Engineer: The target is cell division protein ZapA from a Gemmatimonadota bacterium.

Target sequence: MSESSGGSRKAIQVRIAGETYTLRTDADEEYARRCAALVDERMREIGGETGLDAKKTAILAALALSDELFRQEARTRARATVLAGRIENALTE

Starting nanobody sequence: QVQLVESGGGLVQAGDSLRLACAASGITSSISTMGWFRQAPGKEREYIARILWDPSIAYYADSVKGRYTISRDNAKNTAYLQMNSLKPEDTANYYCAAYVRRSSPGDYRSERYWGQGTQVTVSS

In silico complex, binder last:
């Protein structure tokens, strides 16, 4: 696999909620498509059966993803706290 | 197997209140969004309300805004629909819907499930 240059932007087409968007990015194509797929899935969950306005659906999808991010951050912080305690206990043996 | 069971429907008079519940069972992962839809005879199924996993984030169809409140208890995998100031045009079969995350670690996709419905009839 060739490695991409970090300095050039390219046009990547993605489909989100039935619409095609052109992303101009220096990110890896697979990563950009994965981000788009996640957004698409959340928009389907939120608005797919409702006929809900696409703008409102996108905002709610962003809120859902923000909640997931903050929940994941909290889980990571809790794991780090437990690990730190185990390391301290091991050091006092 | 995932099952959604609605309850709380019935016959009421205009102006009354009613509370529906949707209990999910067979959950081996987590429930993402939950929502309520309704279908009156001869009409298409209509979106009513949906709530994200964060119970503070809920949204409503314009037809019921201000009169209905959706809530959820994540510990019980149950969603509720409080319906106030009921009108005859609210008469419908009310369906619960839920998206349930796939069990594979890191899989962000979900599967949609529907309940069998509970009838609400509002008389004049």
């Amino acid at each position: 696999m060739s490695e991409s240059s970090g300095g050039s932007r390219k046009a990547i087409q993605v489909r989100i909620a039935g619409e095609t968007y052109t992303l101009r990015t220096d990110a890896d194509e697979e990563y950009a498509r994965r981000c788009a797929a996640l957004v698409d899935e959340r928009m389907r969950e939120i608005g797919g059966e409702t006929g809900l306005d696409a703008k409102k659906t996108a905002i709610l999808a962003a809120l859902a993803l923000s909640d997931e991010l903050f929940r994941q951050e909290a889980r990571t912080r809790a794991r780090a706290t437990v690990l730190a305690g185990r390391i301290e206990n091991a050091l006092t043996e | 197997q995932v099952q959604l069971v609605e309850s709380g429907g019935g016959l009421v008079q205009a102006g009354d209140s009613l509370r529906l519940a949707c209990a999910a069972s067979g959950i081996t992962s987590s429930i993402s969004t939950m929502g309520w839809f309704r279908q009156a005879p001869g009409k298409e199924r209509e979106y009513i309300a949906r709530i994200l996993w964060d119970p503070s984030i809920a949204y409503y169809a314009d037809s019921v805004k201000g009169r209905y409140t959706i809530s959820r208890d994540n510990a019980k995998n149950t969603a509720y629909l409080q319906m106030n100031s009921l009108k005859p045009e609210d008469t419908a079969n009310y369906y619960c819907a839920a998206y349930v995350r796939r069990s594979s670690p890191g899989d962000y996709r979900s599967e949609r499930y529907w309940g069998q419905g509970t009838q609400v009839t509002v008389s004049s």

Analyst: All structures and binding effects here are computed predictions, not measurements.

Engineer: What does Ser110Lys do in the binder's CDR3?

Analyst: Predicted affinity is far lower. Ser110 hydrogen-bonds to ZapA Glu41 through both its backbone and its side chain. The mutant cannot be placed reliably on the target, so its contacts offer no explanation. The starting design remains the parent.

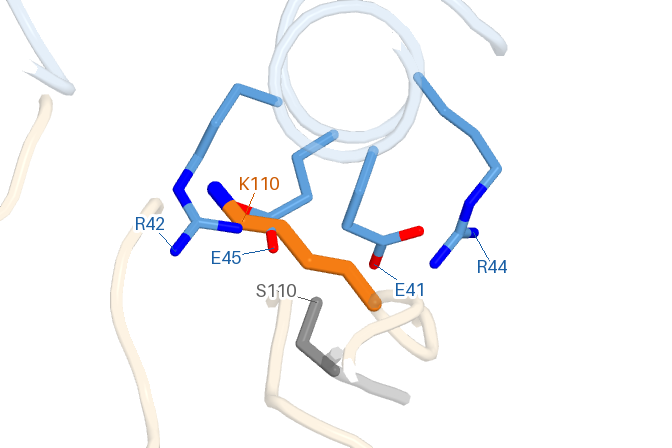
Ser110Lys is laid onto the parent's pose, with the old side chain gray, the new one orange, and ZapA Glu41, Arg42, Arg44 and Glu45 blue. Each close-up shows one of several predicted models, with close polar atoms joined by dashes; the text follows the consensus of the predictions, so the two can differ.

Engineer: And Arg50Ser, in CDR2?

Analyst: It is predicted to bind far worse. Arg50 hydrogen-bonds to the backbone of ZapA Glu45 and Ile46, near a helix end, and forms a salt bridge with Glu49 in the following loop. The mutant's pose is uncertain, but serine plausibly lacks the reach and charge for that job.

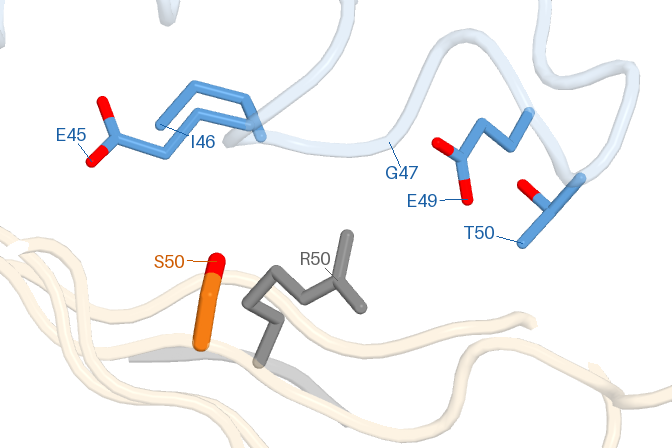
Arg50Ser is shown with ZapA Glu45, Ile46 and Glu49.

Engineer: What about Pro55Leu, also in CDR2?

Analyst: Predicted affinity is higher, and this becomes the parent. Proline has no lasting target contact, whereas leucine rests against Leu63 and Asp67 on a ZapA helix. Binder Asp54 replaces Trp53 against ZapA Arg71, and binder Arg50 loses its salt bridge. The added nonpolar packing probably outweighs that loss.

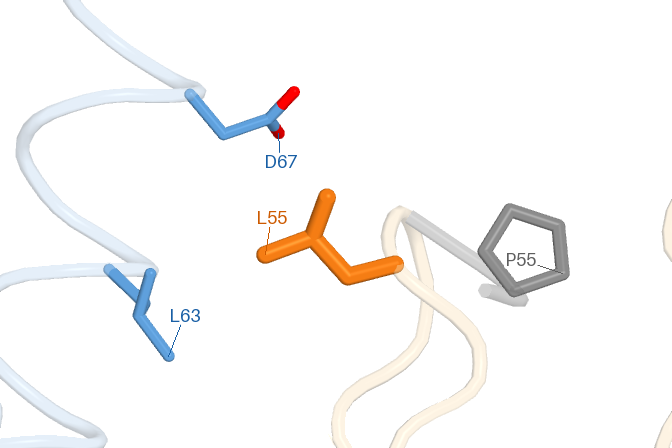
Pro55Leu is shown with ZapA Leu63 and Asp67.

Engineer: How does Leu55Ile + Arg101Leu + Arg112His fare?

Analyst: Predicted affinity is much lower, with no dependable pose. In the parent, CDR3 residues Arg101 and Arg112 form salt bridges with ZapA Glu68 and Glu49, respectively. Removing both charges while reshaping the side chain at 55 could be costly, but the effects cannot be separated.

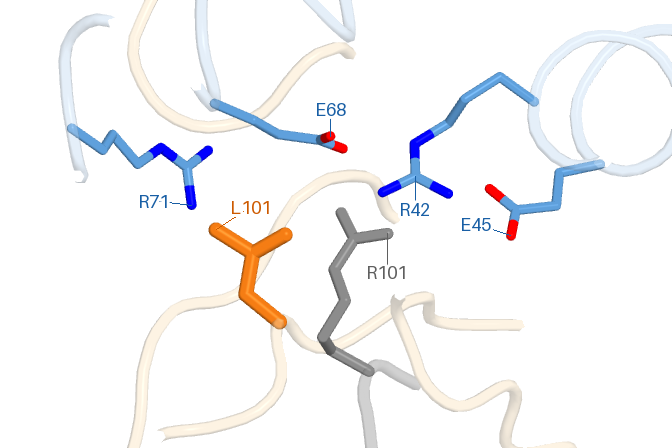
Arg101Leu is shown with ZapA Arg42, Glu45, Glu68 and Arg71.

Engineer: What happens with Ser32Arg, in CDR1?

Analyst: Predicted affinity is about the same, so the parent stays. Serine's hydrogen bond to ZapA Glu45 gives way to a salt bridge with ZapA Glu68, but the new arginine also lies against the target's positive Arg42. The gains and losses may cancel.

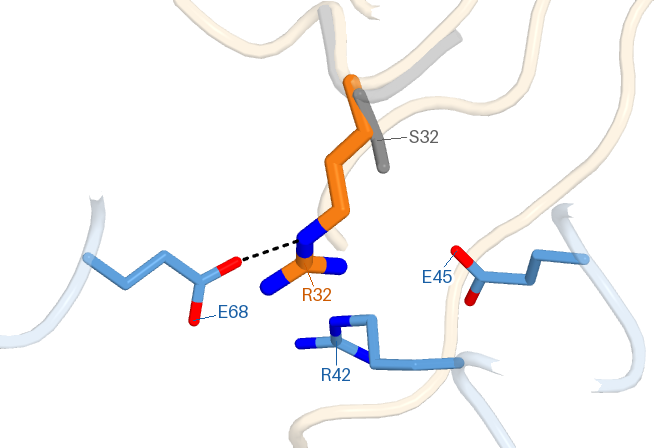
Ser32Arg is shown with ZapA Arg42, Glu45 and Glu68.

Engineer: And Leu55Ile + Ser103Asn + Glu111Pro?

Analyst: This mutant is predicted to bind far worse, and its placement is unresolved. Ser103 and Glu111, in CDR3, have no consistent target contacts in the parent. Proline might distort that loop, or isoleucine might fit less well against ZapA Leu63 and Asp67, but neither change is isolated.

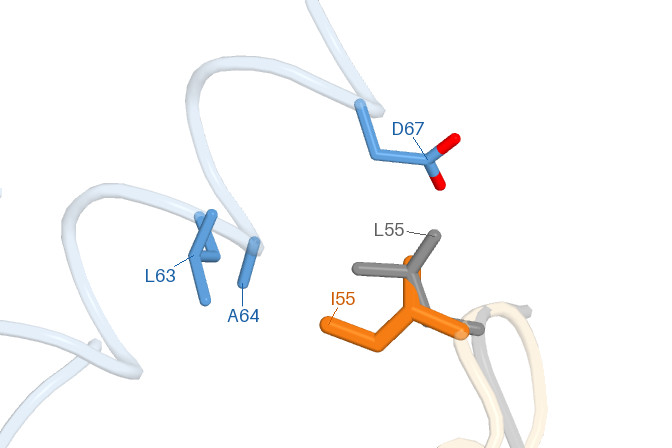
Leu55Ile is shown with ZapA Leu63, Ala64 and Asp67.

Engineer: What comes of Leu52Met + Leu55Tyr + Ser110Lys?

Analyst: Much lower predicted affinity. In CDR2, Met52 keeps ZapA Ala64 but trades Ile46 for Leu60 and Leu63, while Tyr55 leaves ZapA Leu63 and hydrogen-bonds to Asp67. Lys110 forms salt bridges with ZapA Glu45 and Glu68, close to the like-charged Arg42. The binder shifts, and its framework residues Phe37 and Tyr47 lose their packing against ZapA Glu49 and Thr50. The new contacts apparently do not compensate for the disturbed fit.

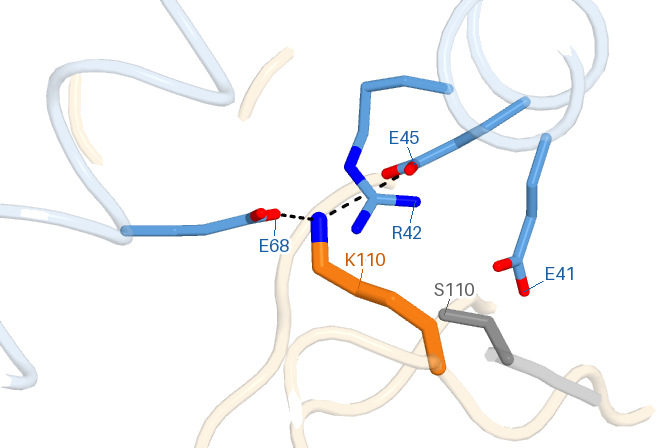
Ser110Lys is shown with ZapA Glu41, Arg42, Glu45 and Glu68.

Engineer: What about Ser32Asp?

Analyst: It is predicted to bind worse. Aspartate pairs with ZapA Arg42 but puts a negative charge beside Glu45, serine's former partner. Binder Phe37 and Tyr99 also lose packing. Because this target patch mixes charges, either charge at 32 seems to meet some repulsion, which neutral serine avoids.

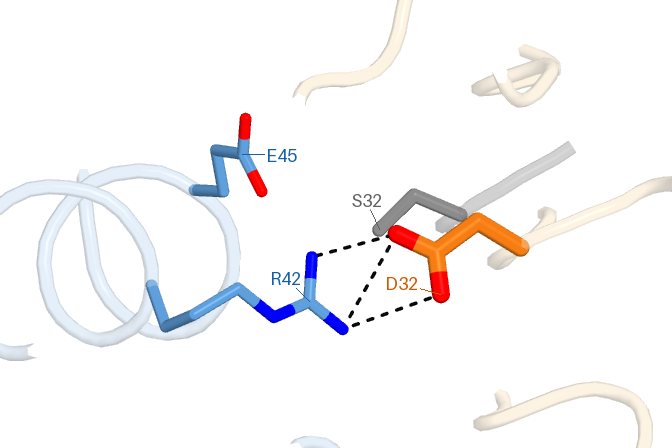
Ser32Asp is shown with ZapA Arg42 and Glu45.

Engineer: How does Arg50Asn + Tyr59Arg + Arg101Gln compare?

Analyst: Its predicted affinity is far lower, and the pose moves. Asn50 retains the hydrogen bonds to the target backbone. In CDR2, Tyr59 covers ZapA Ile46, Leu52 and Leu60, whereas arginine keeps only Leu60 and adds a hydrogen bond to ZapA Thr57. Gln101 hydrogen-bonds to ZapA Glu68 in place of the salt bridge. Poorer coverage of the nonpolar patch is one possible cause.

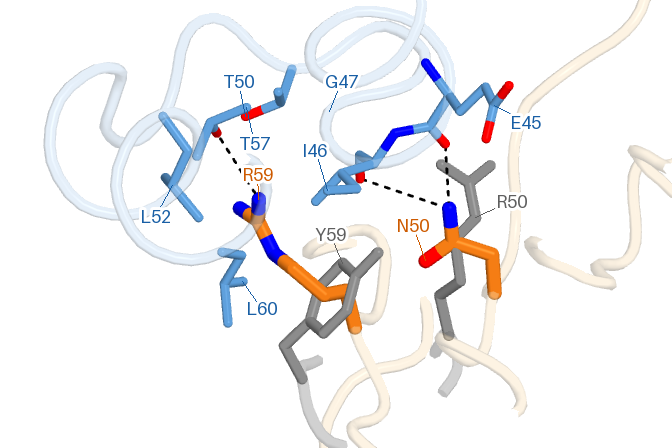
Tyr59Arg and Arg50Asn are shown with ZapA Glu45, Ile46, Leu52, Thr57 and Leu60.

Engineer: And Ser103Asn + Tyr108Phe, both in CDR3?

Analyst: Predicted affinity is essentially unchanged, and the pair is not kept. Position 103 still has no regular partner. Like tyrosine, Phe108 touches ZapA Leu38 and makes a backbone hydrogen bond to ZapA Arg42, suggesting that the hydroxyl is dispensable.

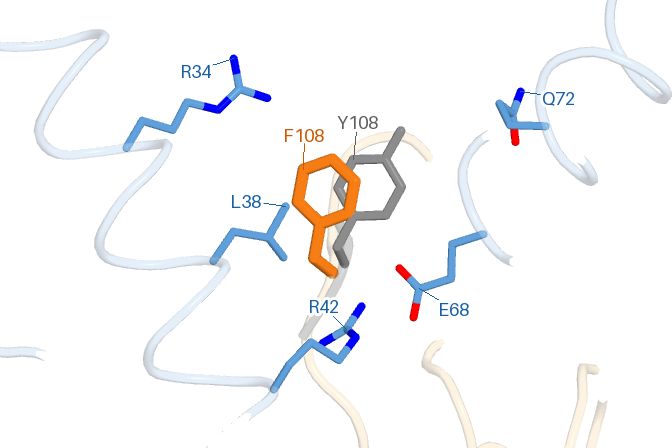
Tyr108Phe is shown with ZapA Arg34, Leu38 and Arg42.

Engineer: What does Leu55Asn + Tyr59Met + Tyr99Lys do?

Analyst: It is predicted to bind much worse, and no trustworthy pose emerges. All three original residues supply packing, with CDR3's Tyr99 lying against ZapA Glu45. Losing a leucine and two aromatic rings may weaken that fit, though each change's share is unknown.

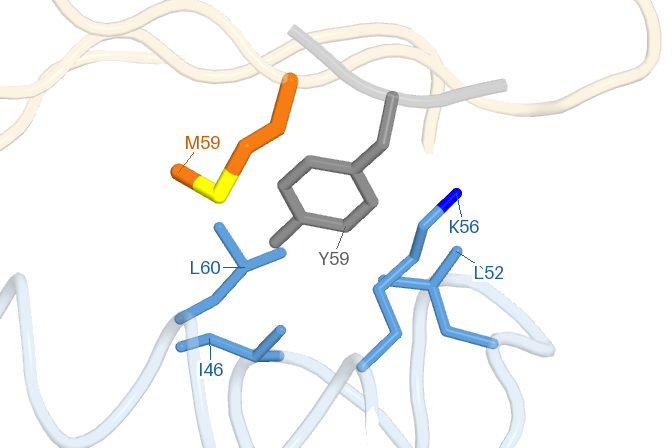
Tyr59Met is shown with ZapA Ile46, Leu52, Lys56 and Leu60.

Engineer: What about Leu52Met + Arg102Pro + Tyr108Phe?

Analyst: This mutant is predicted to bind better and becomes the parent. Met52 keeps ZapA Ile46 and Ala64 and also reaches Leu60. Phe108 gives up the backbone hydrogen bond but spreads along the target helix over Arg34, Ala37, Leu38 and Glu41. Binder Arg50 regains its salt bridge, and Tyr99 its hydrogen bond, to ZapA Glu49. Position 102 has no persistent contact before or after, although proline might stiffen CDR3. Broader packing may explain the gain, but the credit belongs to the combination.

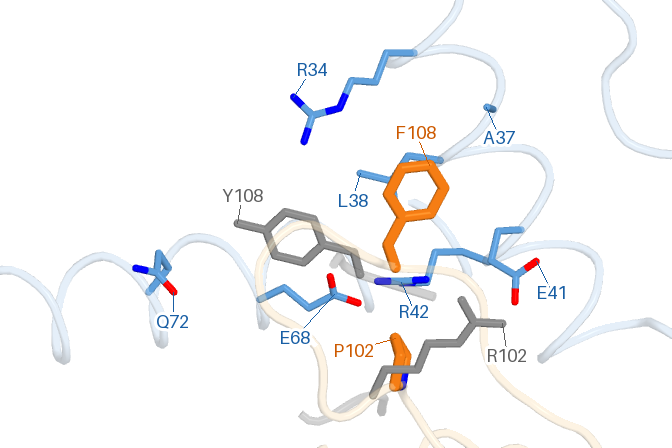
Tyr108Phe and Arg102Pro are shown with ZapA Arg34, Ala37, Leu38 and Glu41.

Engineer: And Gly106Tyr, in CDR3?

Analyst: Predicted affinity holds roughly level, so the parent stays. Glycine only grazes ZapA Arg34, and tyrosine finds no stable partner, so the added ring appears to go unused.

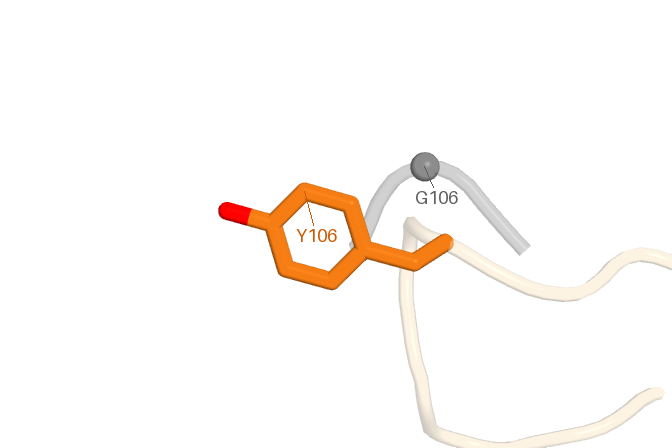
Gly106Tyr is shown, with no target residue near enough to draw.

Engineer: How does Arg50Leu fare?

Analyst: Predicted affinity is far lower. Leucine still touches ZapA Ile46, but cannot make arginine's hydrogen bonds to the backbone of ZapA Glu45, Ile46 and Gly48, or its salt bridge to Glu49. Binder Arg101 also loses its salt bridge with ZapA Glu68. Together with Arg50Ser, this suggests that the site needs a long side chain that donates hydrogen bonds.

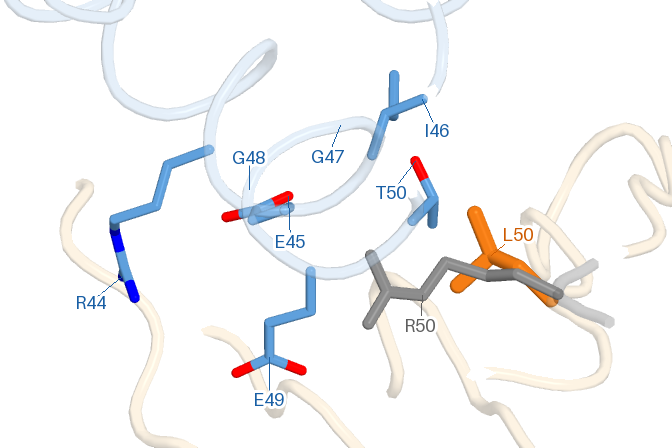
Arg50Leu is shown with ZapA Glu45, Ile46, Gly48 and Glu49.

Engineer: What happens with Arg50Lys + Tyr59Arg?

Analyst: The pair is predicted to bind far worse, with no reliable pose to inspect. Lysine keeps the charge but lacks arginine's forked group, which suits several backbone oxygens at once. However, Tyr59Arg also removes the ring from the target's nonpolar patch, so either change could be responsible.

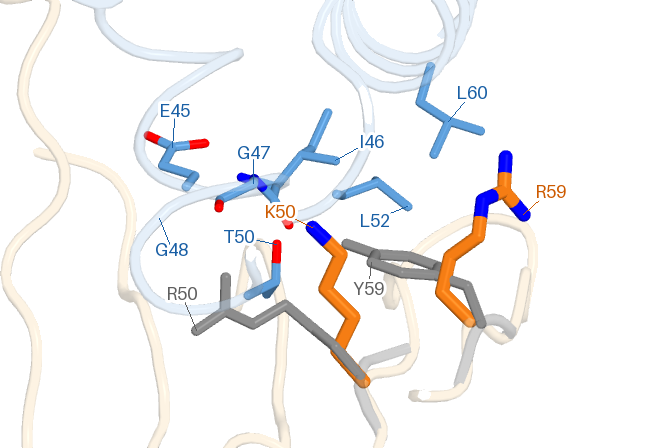
Arg50Lys + Tyr59Arg is laid onto the parent's pose beside ZapA Glu45, Ile46, Gly48, Leu52 and Leu60.

Engineer: And Ser29Gly + Ser56Gly, in CDR1 and CDR2?

Analyst: Predicted affinity is higher, and both changes are kept. Neither position holds a target contact before or after, so direct contacts do not explain it. Elsewhere, binder Ser32 settles against ZapA Glu45, and binder Arg101 gains packing with Arg42 and a salt bridge with Glu45, while binder Arg109 loses packing against ZapA Glu41. Glycine may let the loops adjust.

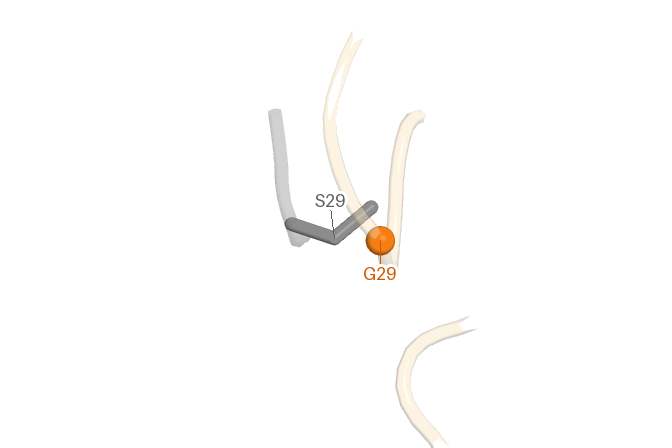
Ser29Gly is shown, with no target residue near enough to draw.

Engineer: Which design is best overall?

Analyst: The one carrying Ser29Gly + Leu52Met + Pro55Leu + Ser56Gly + Arg102Pro + Tyr108Phe. It is predicted to bind far better than the start, with a confidently modelled interface.

Final sequence: QVQLVESGGGLVQAGDSLRLACAASGITGSISTMGWFRQAPGKEREYIARIMWDLGIAYYADSVKGRYTISRDNAKNTAYLQMNSLKPEDTANYYCAAYVRPSSPGDFRSERYWGQGTQVTVSS

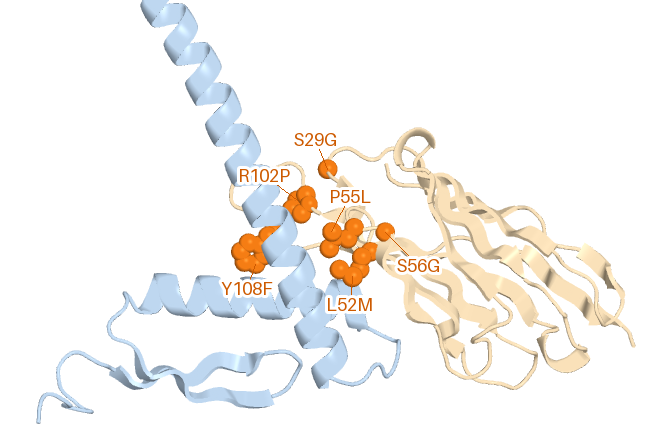
The final complex shows ZapA in pale blue and the binder in pale orange, with side chains that differ from the start as orange spheres.

Engineer: What does this target want from a binder?

Analyst: The predictions favor arginine at binder position 50, bonding to the backbone where a ZapA helix ends and pairing with ZapA Glu49. Nearby, they favor nonpolar or aromatic side chains, with binder Met52, Leu55 and Tyr59 covering the target's Ile46, Leu52, Leu60, Leu63 and Ala64. Only Leu55 is isolated as a gain. Binder Phe37, Tyr47 and Tyr99 meet the target loop at Glu49 and Thr50, and a ring at binder position 108 covers ZapA Leu38.

Facing the target's glutamates, the favored design keeps small, polar Ser32 and Ser110, with salt bridges from Arg101, Arg109 and Arg112. The predictions argue against serine or leucine at 50, lysine at 110 and aspartate at 32. Replacing Tyr59 or Leu55 also looks risky, although that evidence comes only from combined changes.